Nanobody substitutions against a NIPSNAP domain-containing protein

The target was a NIPSNAP domain-containing protein from Chloroflexota, possibly a single domain of it. The site was mostly helical, taking in a short loop and part of the neighbouring strands. All structures and binding outcomes here were computed, and they describe the predicted quality of the interface with no experiment behind them.

Target sequence: MAILQRRIFYGKVGKGAELIEHVRRMDAIMTDHGVVNSMKVLSDFNSGRTDRTDRIVVEFRYDSLSDMESVETQMLTEPGSQKDFDEFVAGLGELIHHSEVEHWRLHS

Starting nanobody: EVQLVESGGGLVQAGGSLRLSCAASGSLSQFMLVGWYRQAPGKQRVVVASIGRYGHIYYSNSVKGRFTISRDNAKNTVYLQMNSLKPEDTAVYYCWLRDYTFKRYWGQGTQVTVSS

Predicted starting complex, target first:
């Protein structure tokens, strides 16, 4: 069963553009370590909710839970990629006040 | 805050076995990855093994085939069975967790010493 992972980053006021640029480093790190991914970066647009303008959503699609966990294990445990992700996470702390993660089953 | 308590370290002769345990103060099922690192004297802390929430396992090349990681969700405990121990395995072994927001938590470490 295919999985959609959504990572929701709640940017500090006025940090939305910087946050978009920062989250693209997730894709760069994965690519540098040989992981092909389906990352999409989303920002709120014309929804009538002005309190969400610095919120950035990053989506990953995986063919299964096993595939998702294999990628996560590689990226977050292997020494080279783990170091790069630790640096990414430190930078994230300057840009967000909160984050969430959602996992969705994709039907059909 | 999550607390991690390691146990099972000690002195063992080469070729022997030890089983390390790491008890977590919270449910292991809320963490993305759990695992073990080690730090030998004068060396950097390096990964030994990890196990994901859904059972995906990583071993470093130096321990593959000799060490087995497992978890008991009912006891909120992760284990490292270390067989065929070598003097090169001598290190402080650290339990380690990462949650889904990427936050990382470390244990205090347990000494493993393998004599020739």
């Amino acid at each position: 069963m295919a999985i959609l992972q959504r990572r929701i980053f709640y940017g500090k006021v006025g940090k939305g553009a910087e946050l978009i640029e920062h989250v693209r480093r997730m894709d760069a790190i994965m690519t540098d370590h040989g992981v092909v991914n389906s990352m999409k970066v989303l920002s709120d647009f014309n929804s009538g909710r002005t309190d969400r303008t610095d919120r950035i959503v990053v989506e990953f699609r995986y063919d299964s839970l096993s595939d998702m966990e294999s990628v996560e294990t590689q990226m977050l445990t292997e020494p080279g990629s783990q170091k790069d992700f630790d640096e990414f996470v430190a930078g994230l702390g300057e840009l967000i006040h909160h984050s969430e993660v959602e996992h969705w089953r994709l039907h059909s | 805050e999550v607390q991690l308590v390691e146990s099972g370290g000690g002195l063992v002769q080469a070729g022997g076995s030890l089983r390390l345990s790491c008890a977590a103060s919270g449910s292991l099922s809320q963490f993305m990855l759990v695992g073990w690192y080690r730090q030998a004297p004068g060396k950097q802390r390096v990964v030994v093994a990890s196990i994901g929430r859904y059972g995906h396992i990583y071993y470093s090349n130096s321990v593959k085939g000799r060490f087995t990681i497992s978890r008991d969700n009912a006891k909120n405990t992760v284990y490292l069975q270390m067989n065929s121990l070598k003097p090169e395995d001598t290190a402080v072994y650290y339990c380690w967790l990462r949650d889904y927001t990427f936050k990382r938590y470390w244990g205090q470490g347990t000494q493993v010493t393998v004599s020739s």

Residues are numbered sequentially along each chain, without an antibody scheme. At the start, the binder's CDR2 gathered around target Glu69, hydrogen bonding to it through the backbone of residues 53 to 56. CDR1 lay against target Glu72, Thr73 and Leu76, while the framework met Thr77, Pro79 and Gln82. CDR3 reached the target's strands at Arg7, Val101 and His103, and its two arginines formed salt bridges with target Asp86. Each trial made one substitution in the parent, meaning the best binder design up to that point.

The first trial changed phenylalanine 102 to tryptophan in CDR3, and the model rated the design more likely to bind. The phenylalanine had rested against target Arg7, Leu76 and Val89. Tryptophan kept those and added Phe9, Met26, Phe85, Phe88 and Leu92, a hydrophobic group drawn from both strand and helix. The larger ring system probably filled a pocket that phenylalanine had only entered. Elsewhere, binder His56 gained contact with target Thr73, and binder Ser50 lost its hydrogen bond to target Thr77. Trp102 was carried forward.

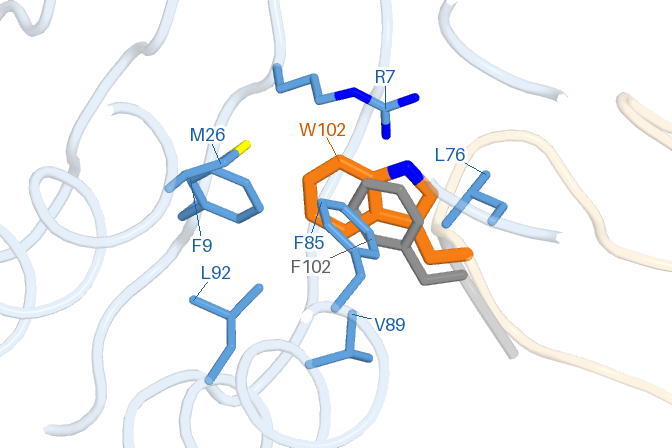
Phenylalanine 102 to tryptophan, with the old side chain in gray, the new one in orange, and target Arg7, Phe9, Met26, Leu76, Phe85, Val89 and Leu92 in blue. Each close-up shows one of several predicted models, with close polar atoms joined by dashes; the text goes by what most predictions agree on, which may be fewer bonds.

In the second trial, glycine 55 to leucine in CDR2 left the predicted chance of binding about the same. Both residues hydrogen bonded to target Glu69 through the backbone, and the leucine side chain found no partner on the target. A hydrophobic group generally has little to offer unless it is buried against something. The parent kept its glycine.

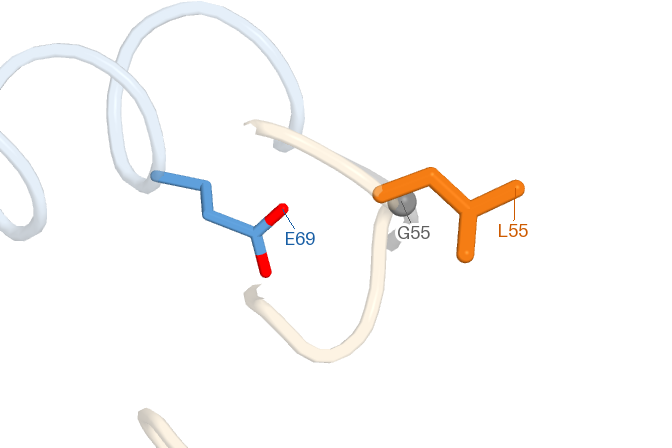
Glycine 55 to leucine, shown with target Glu69.

The third trial took glycine 52 to alanine, also in CDR2, giving a design more likely to bind, by the model. Glycine had only grazed target Glu69, whereas the alanine methyl group sat against it. That may have closed a small gap beside the glutamate held by the rest of the loop, and alanine may also have steadied the backbone. This design, with Ala52 and Trp102, became the parent.

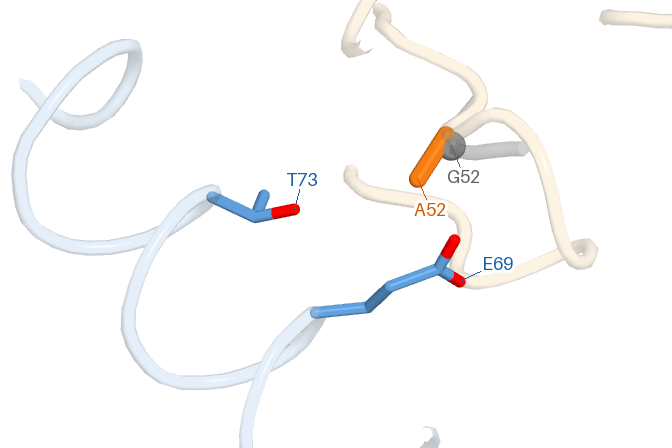
Glycine 52 to alanine, shown with target Glu69 and Thr73.

With arginine 53 to lysine, the fourth trial, modelled binding was about as likely as before. The backbone hydrogen bond to target Glu69 survived, as did the positive charge. Since this position met the target through its main chain, the exact shape of the basic side chain apparently mattered little. The substitution was not kept.

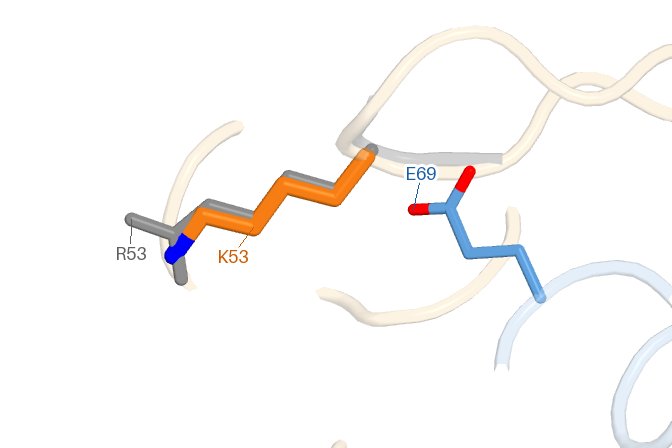
Arginine 53 to lysine, beside target Glu69.

The fifth trial changed tyrosine 54 to histidine, which the model judged far less likely to bind. Tyrosine had lain against target Leu65 and Glu69 while making a backbone hydrogen bond to the glutamate. Histidine retained only the packing against Glu69. Its neighbours suffered too, with binder Ala52 losing its contact and Arg53 its hydrogen bond to that same residue, and binder Val47 left target Thr77. New contacts from binder Arg98 to target Phe85 and binder Arg104 to target Gln82 did not compensate. The smaller, more polar ring seemed unable to keep CDR2 seated, and Tyr54 stayed.

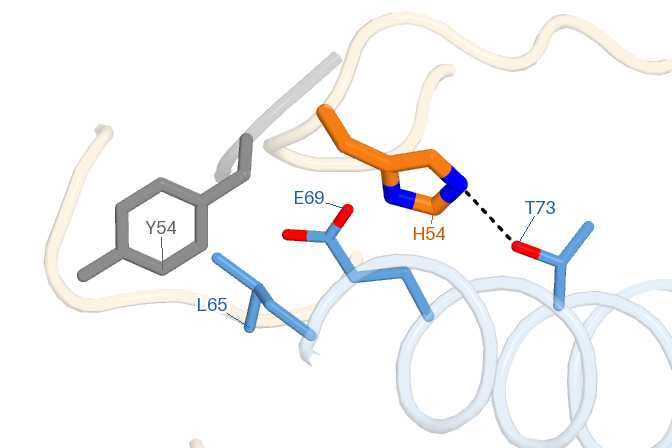
Tyrosine 54 to histidine, with target Leu65, Glu69 and Thr73.

Serine 50 to threonine, in the sixth trial, made binding less likely in the prediction. The parent's serine only brushed target Thr73 and Thr77. Threonine settled against Thr77, and binder Tyr37 gained packing and a hydrogen bond with target Gln82. However, binder Val47 and Tyr58 came away from target Pro79 and Glu78, respectively, and binder Arg98 lost a hydrogen bond that it made in the parent to the backbone of target Leu76. The extra methyl group may have nudged the binder off the target's loop. Serine was retained.

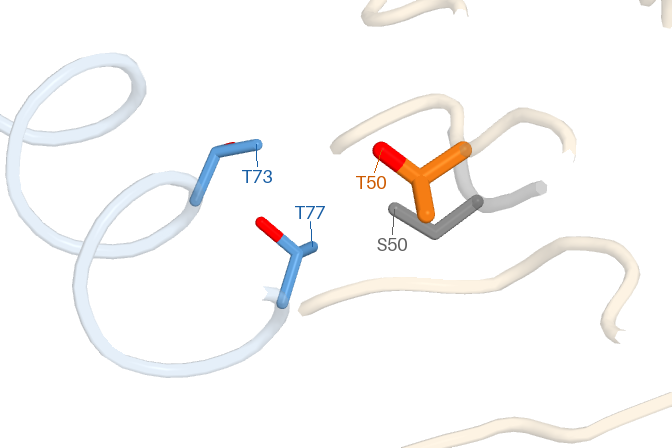
Serine 50 to threonine, with target Thr73 and Thr77.

The seventh trial changed tryptophan 102 to asparagine, and by the model the design was far less likely to bind. No reliable arrangement of the complex emerged, so the new contacts could not be read. A short polar amide would be a poor replacement for an indole among the target's phenylalanines and leucines, and the likeliest explanation was that the binder had lost a hydrophobic anchor. The parent stood.

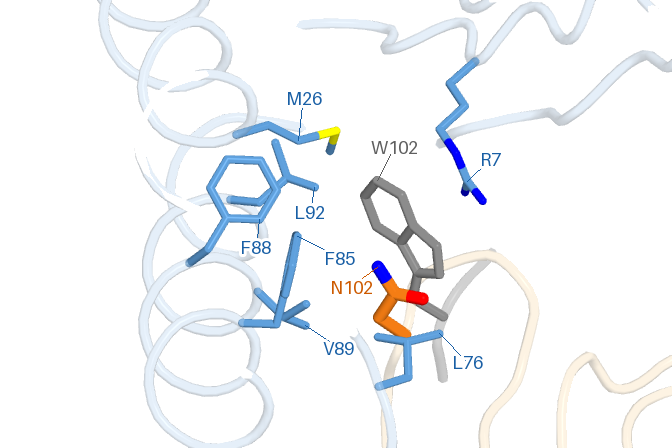
Tryptophan 102 to asparagine, with target Arg7, Met26, Leu76, Phe85, Phe88, Val89 and Leu92.

In the eighth trial, arginine 98 to glycine in CDR3 made no appreciable difference to the predicted likelihood of binding. The arginine had leaned on target Leu76, hydrogen bonded to its backbone and formed a salt bridge with Asp86, while glycine made no lasting contact. Other residues may have covered the loss: binder Arg104 took over the bond to the Leu76 backbone, and binder Tyr37 engaged target Gln82, although binder Val47 left target Pro79. A well-connected side chain was thus dispensable in this setting, but removing it brought no advantage, and the parent kept it.

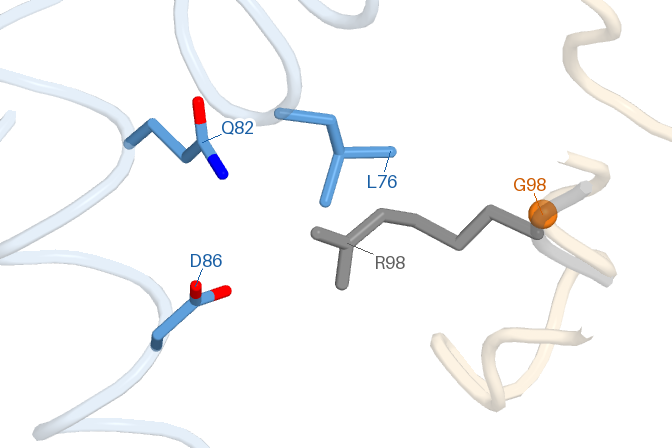
Arginine 98 to glycine, with target Leu76, Gln82 and Asp86.

The ninth trial, tyrosine 54 to valine, produced a design far less likely to bind, according to the model. Valine still touched target Glu69 but lost the backbone hydrogen bond to it and did not reach Leu65. Binder His56 also lost its backbone bond to Glu69, and binder Val47 and Tyr58 parted from target Thr77 and Thr73, respectively, while binder Arg98 gained target Phe85. Hydrophobic character alone appeared insufficient here without the reach of the tyrosine ring. The substitution was dropped.

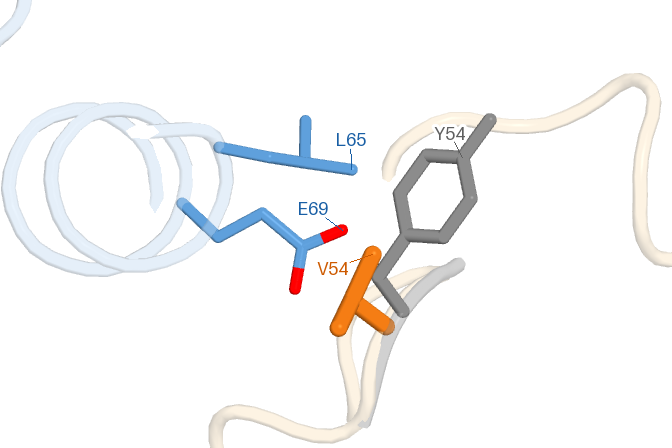
Tyrosine 54 to valine, with target Leu65 and Glu69.

The tenth trial took tyrosine 54 to arginine, and predicted binding became far less likely. The model could not place this binder with any certainty, leaving no contacts to compare. Arginine has length to spare, but a flexible, charged chain presumably could not stand in for an aromatic ring against target Leu65, even with the oppositely charged Glu69 nearby. The parent was unchanged.

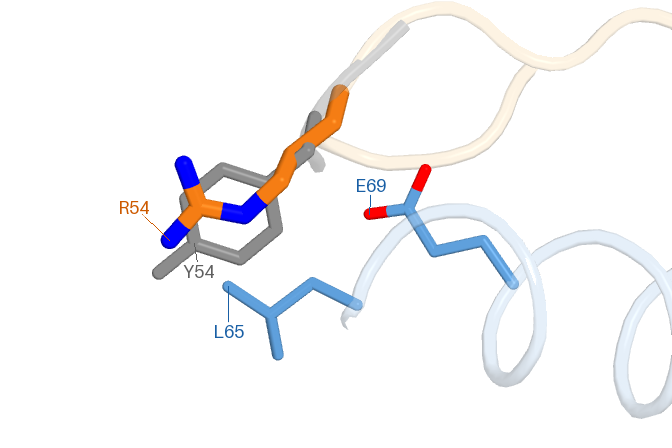
Tyrosine 54 to arginine, with target Leu65 and Glu69.

After tyrosine 100 to leucine, in the eleventh trial, the design was about as likely to bind as the parent, by the model. Leucine preserved the backbone hydrogen bond to target Arg7 and the contact with Val101, giving up only His103. This suggested that the ring's contact with the histidine contributed little, and that an aliphatic side chain could serve on this part of the strands. Tyr100 remained.

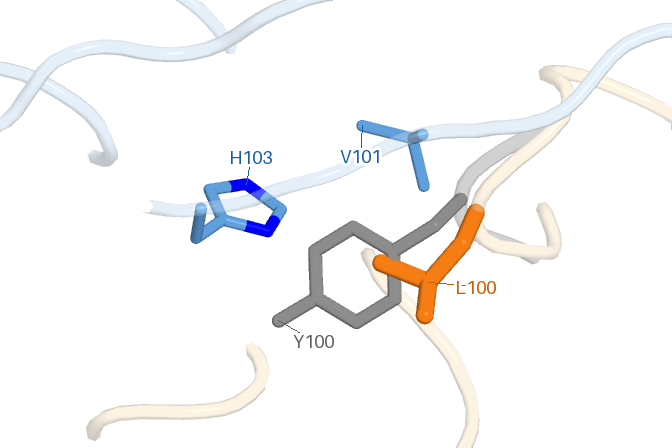
Tyrosine 100 to leucine, with target Val101 and His103.

The twelfth trial changed alanine 52 to proline, leaving the design far less likely to bind in the model. Alanine had fitted against target Glu69, but the proline variant gave no dependable structure of the complex. Proline restricts the backbone and lacks an amide hydrogen, so it may have distorted the turn that followed, whose main chain held the glutamate. Alanine was kept.

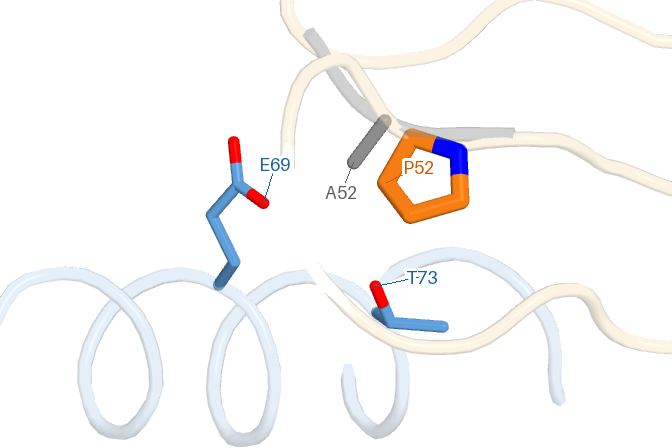
Alanine 52 to proline, with target Glu69 and Thr73.

For the thirteenth trial, methionine 32 to aspartate in CDR1, the model found binding far less likely. Methionine had lain across target Glu72 and Leu76. Aspartate gave up that packing and put a negative charge close to Glu72, so repulsion probably compounded the loss of nonpolar contact. The binder also lost contacts with target Glu78, Pro79 and the Leu76 backbone. Gains by binder Tyr37 at target Gln82 and binder Trp96 at target Leu76 did not offset this, and methionine stayed.

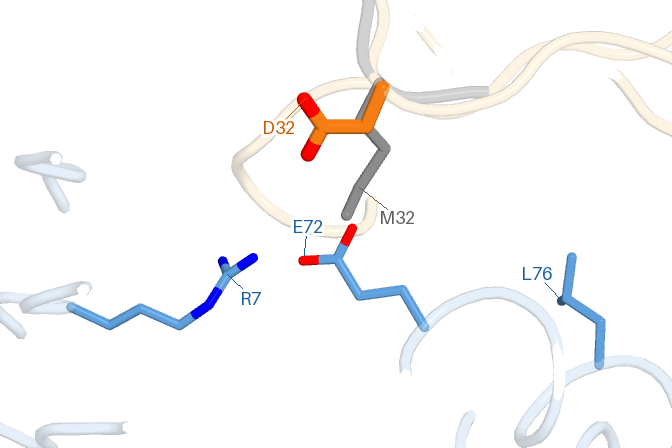
Methionine 32 to aspartate, with target Arg7, Glu72 and Leu76.

The fourteenth trial changed serine 50 to asparagine, and the design was less likely to bind, by the model. Asparagine both touched and hydrogen bonded to target Thr77, yet binder Arg98 lost its bond to the backbone of target Leu76, as it had with threonine. Unlike in the glycine 98 variant, no other residue took up that bond. Both larger side chains at position 50 therefore gained local contact while the design fared worse, which pointed to limited room, though the contacts did not settle the cause. The parent kept serine.

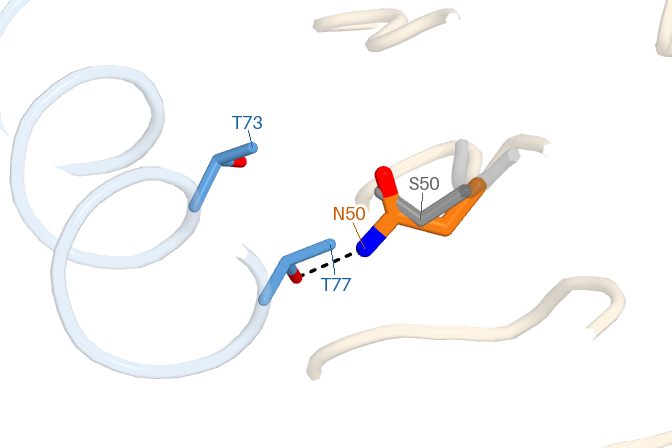
Serine 50 to asparagine, with target Thr73 and Thr77.

Tyrosine 54 to asparagine, the fifteenth trial, made the modelled complex far less likely to form. Asparagine touched target Glu69 and found a hydrogen bond to Thr73, but the Leu65 contact and the backbone bond to Glu69 disappeared. Binder Ala52 and Arg53 also let go of Glu69, and binder Val47 left target Thr77, while new contacts appeared at target Pro79 and Phe85. Every replacement for Tyr54 that could be placed had lost Leu65 and loosened the grip on Glu69, suggesting that the ring positioned the whole loop. The substitution was discarded.

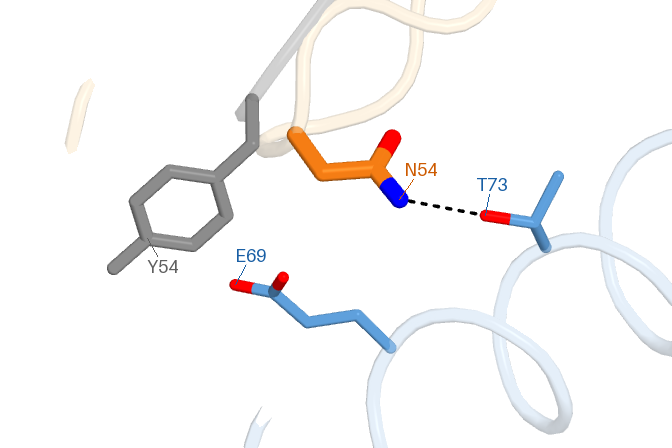
Tyrosine 54 to asparagine, with the old binder laid onto the new pose and target Glu69 and Thr73 drawn.

In the sixteenth trial, leucine 33 to phenylalanine in CDR1 left the computed likelihood of binding essentially level. The ring kept leucine's contacts with target Thr73 and Leu76 and added Glu72, while binder Val47 lost target Thr77. The gain and loss may have cancelled, and this helical surface seemed to accept either hydrophobic residue. Leucine was retained.

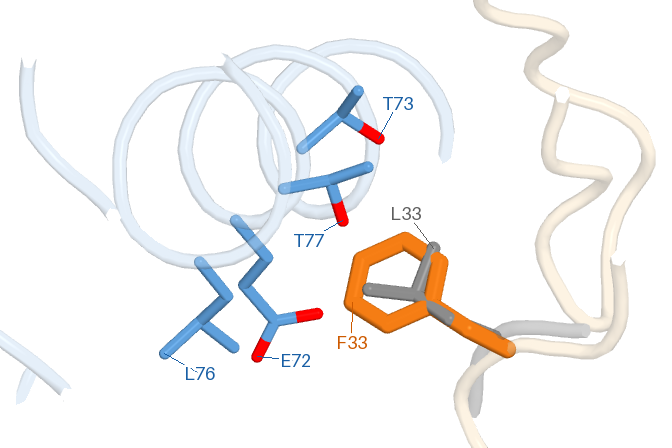
Leucine 33 to phenylalanine, with target Glu72, Thr73, Leu76 and Thr77.

The seventeenth trial changed threonine 101 to alanine in CDR3, and the model considered binding about equally likely. Both residues only skimmed target Arg7 and Ser99, so trimming the side chain probably removed little that the interface used. The parent stayed as it was.

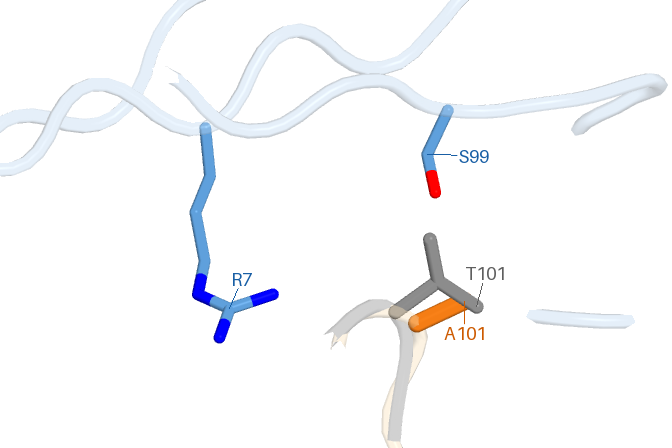
Threonine 101 to alanine, with target Arg7 and Ser99.

The best design overall was the one from the third trial, combining phenylalanine 102 to tryptophan with glycine 52 to alanine. By the model it was far more likely to bind than the starting nanobody, and its interface was predicted with confidence.

Final nanobody: EVQLVESGGGLVQAGGSLRLSCAASGSLSQFMLVGWYRQAPGKQRVVVASIARYGHIYYSNSVKGRFTISRDNAKNTVYLQMNSLKPEDTAVYYCWLRDYTWKRYWGQGTQVTVSS

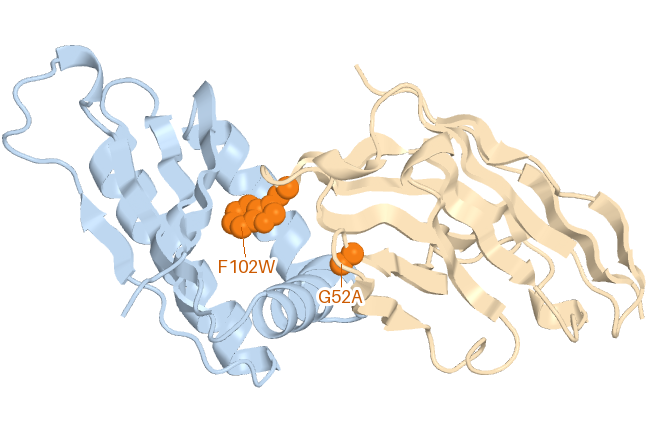
The whole final complex, with the target in pale blue, the binder in pale orange, and the side chains of binder Ala52 and Trp102 as orange spheres.

Taken together, the predictions favored a binder that held this target in two main places. One was the hydrophobic pocket between the target's helices and strands, where binder position 102 did best with tryptophan, less well with phenylalanine and very poorly with a small polar residue. The other was target Glu69, held by the CDR2 backbone, with a small alanine at 52 beside it and tyrosine at 54 reaching target Leu65. Between them, the predictions favored nonpolar side chains at binder positions 32 and 33 over target Leu76, and a small serine at 50. Binder positions 33, 53, 55, 98, 100 and 101 each tolerated the one substitution tried, without benefit. The changes to avoid, by the model, were proline at 52, smaller or charged replacements for Tyr54, extra bulk at 50, and a negative charge at 32 facing target Glu72.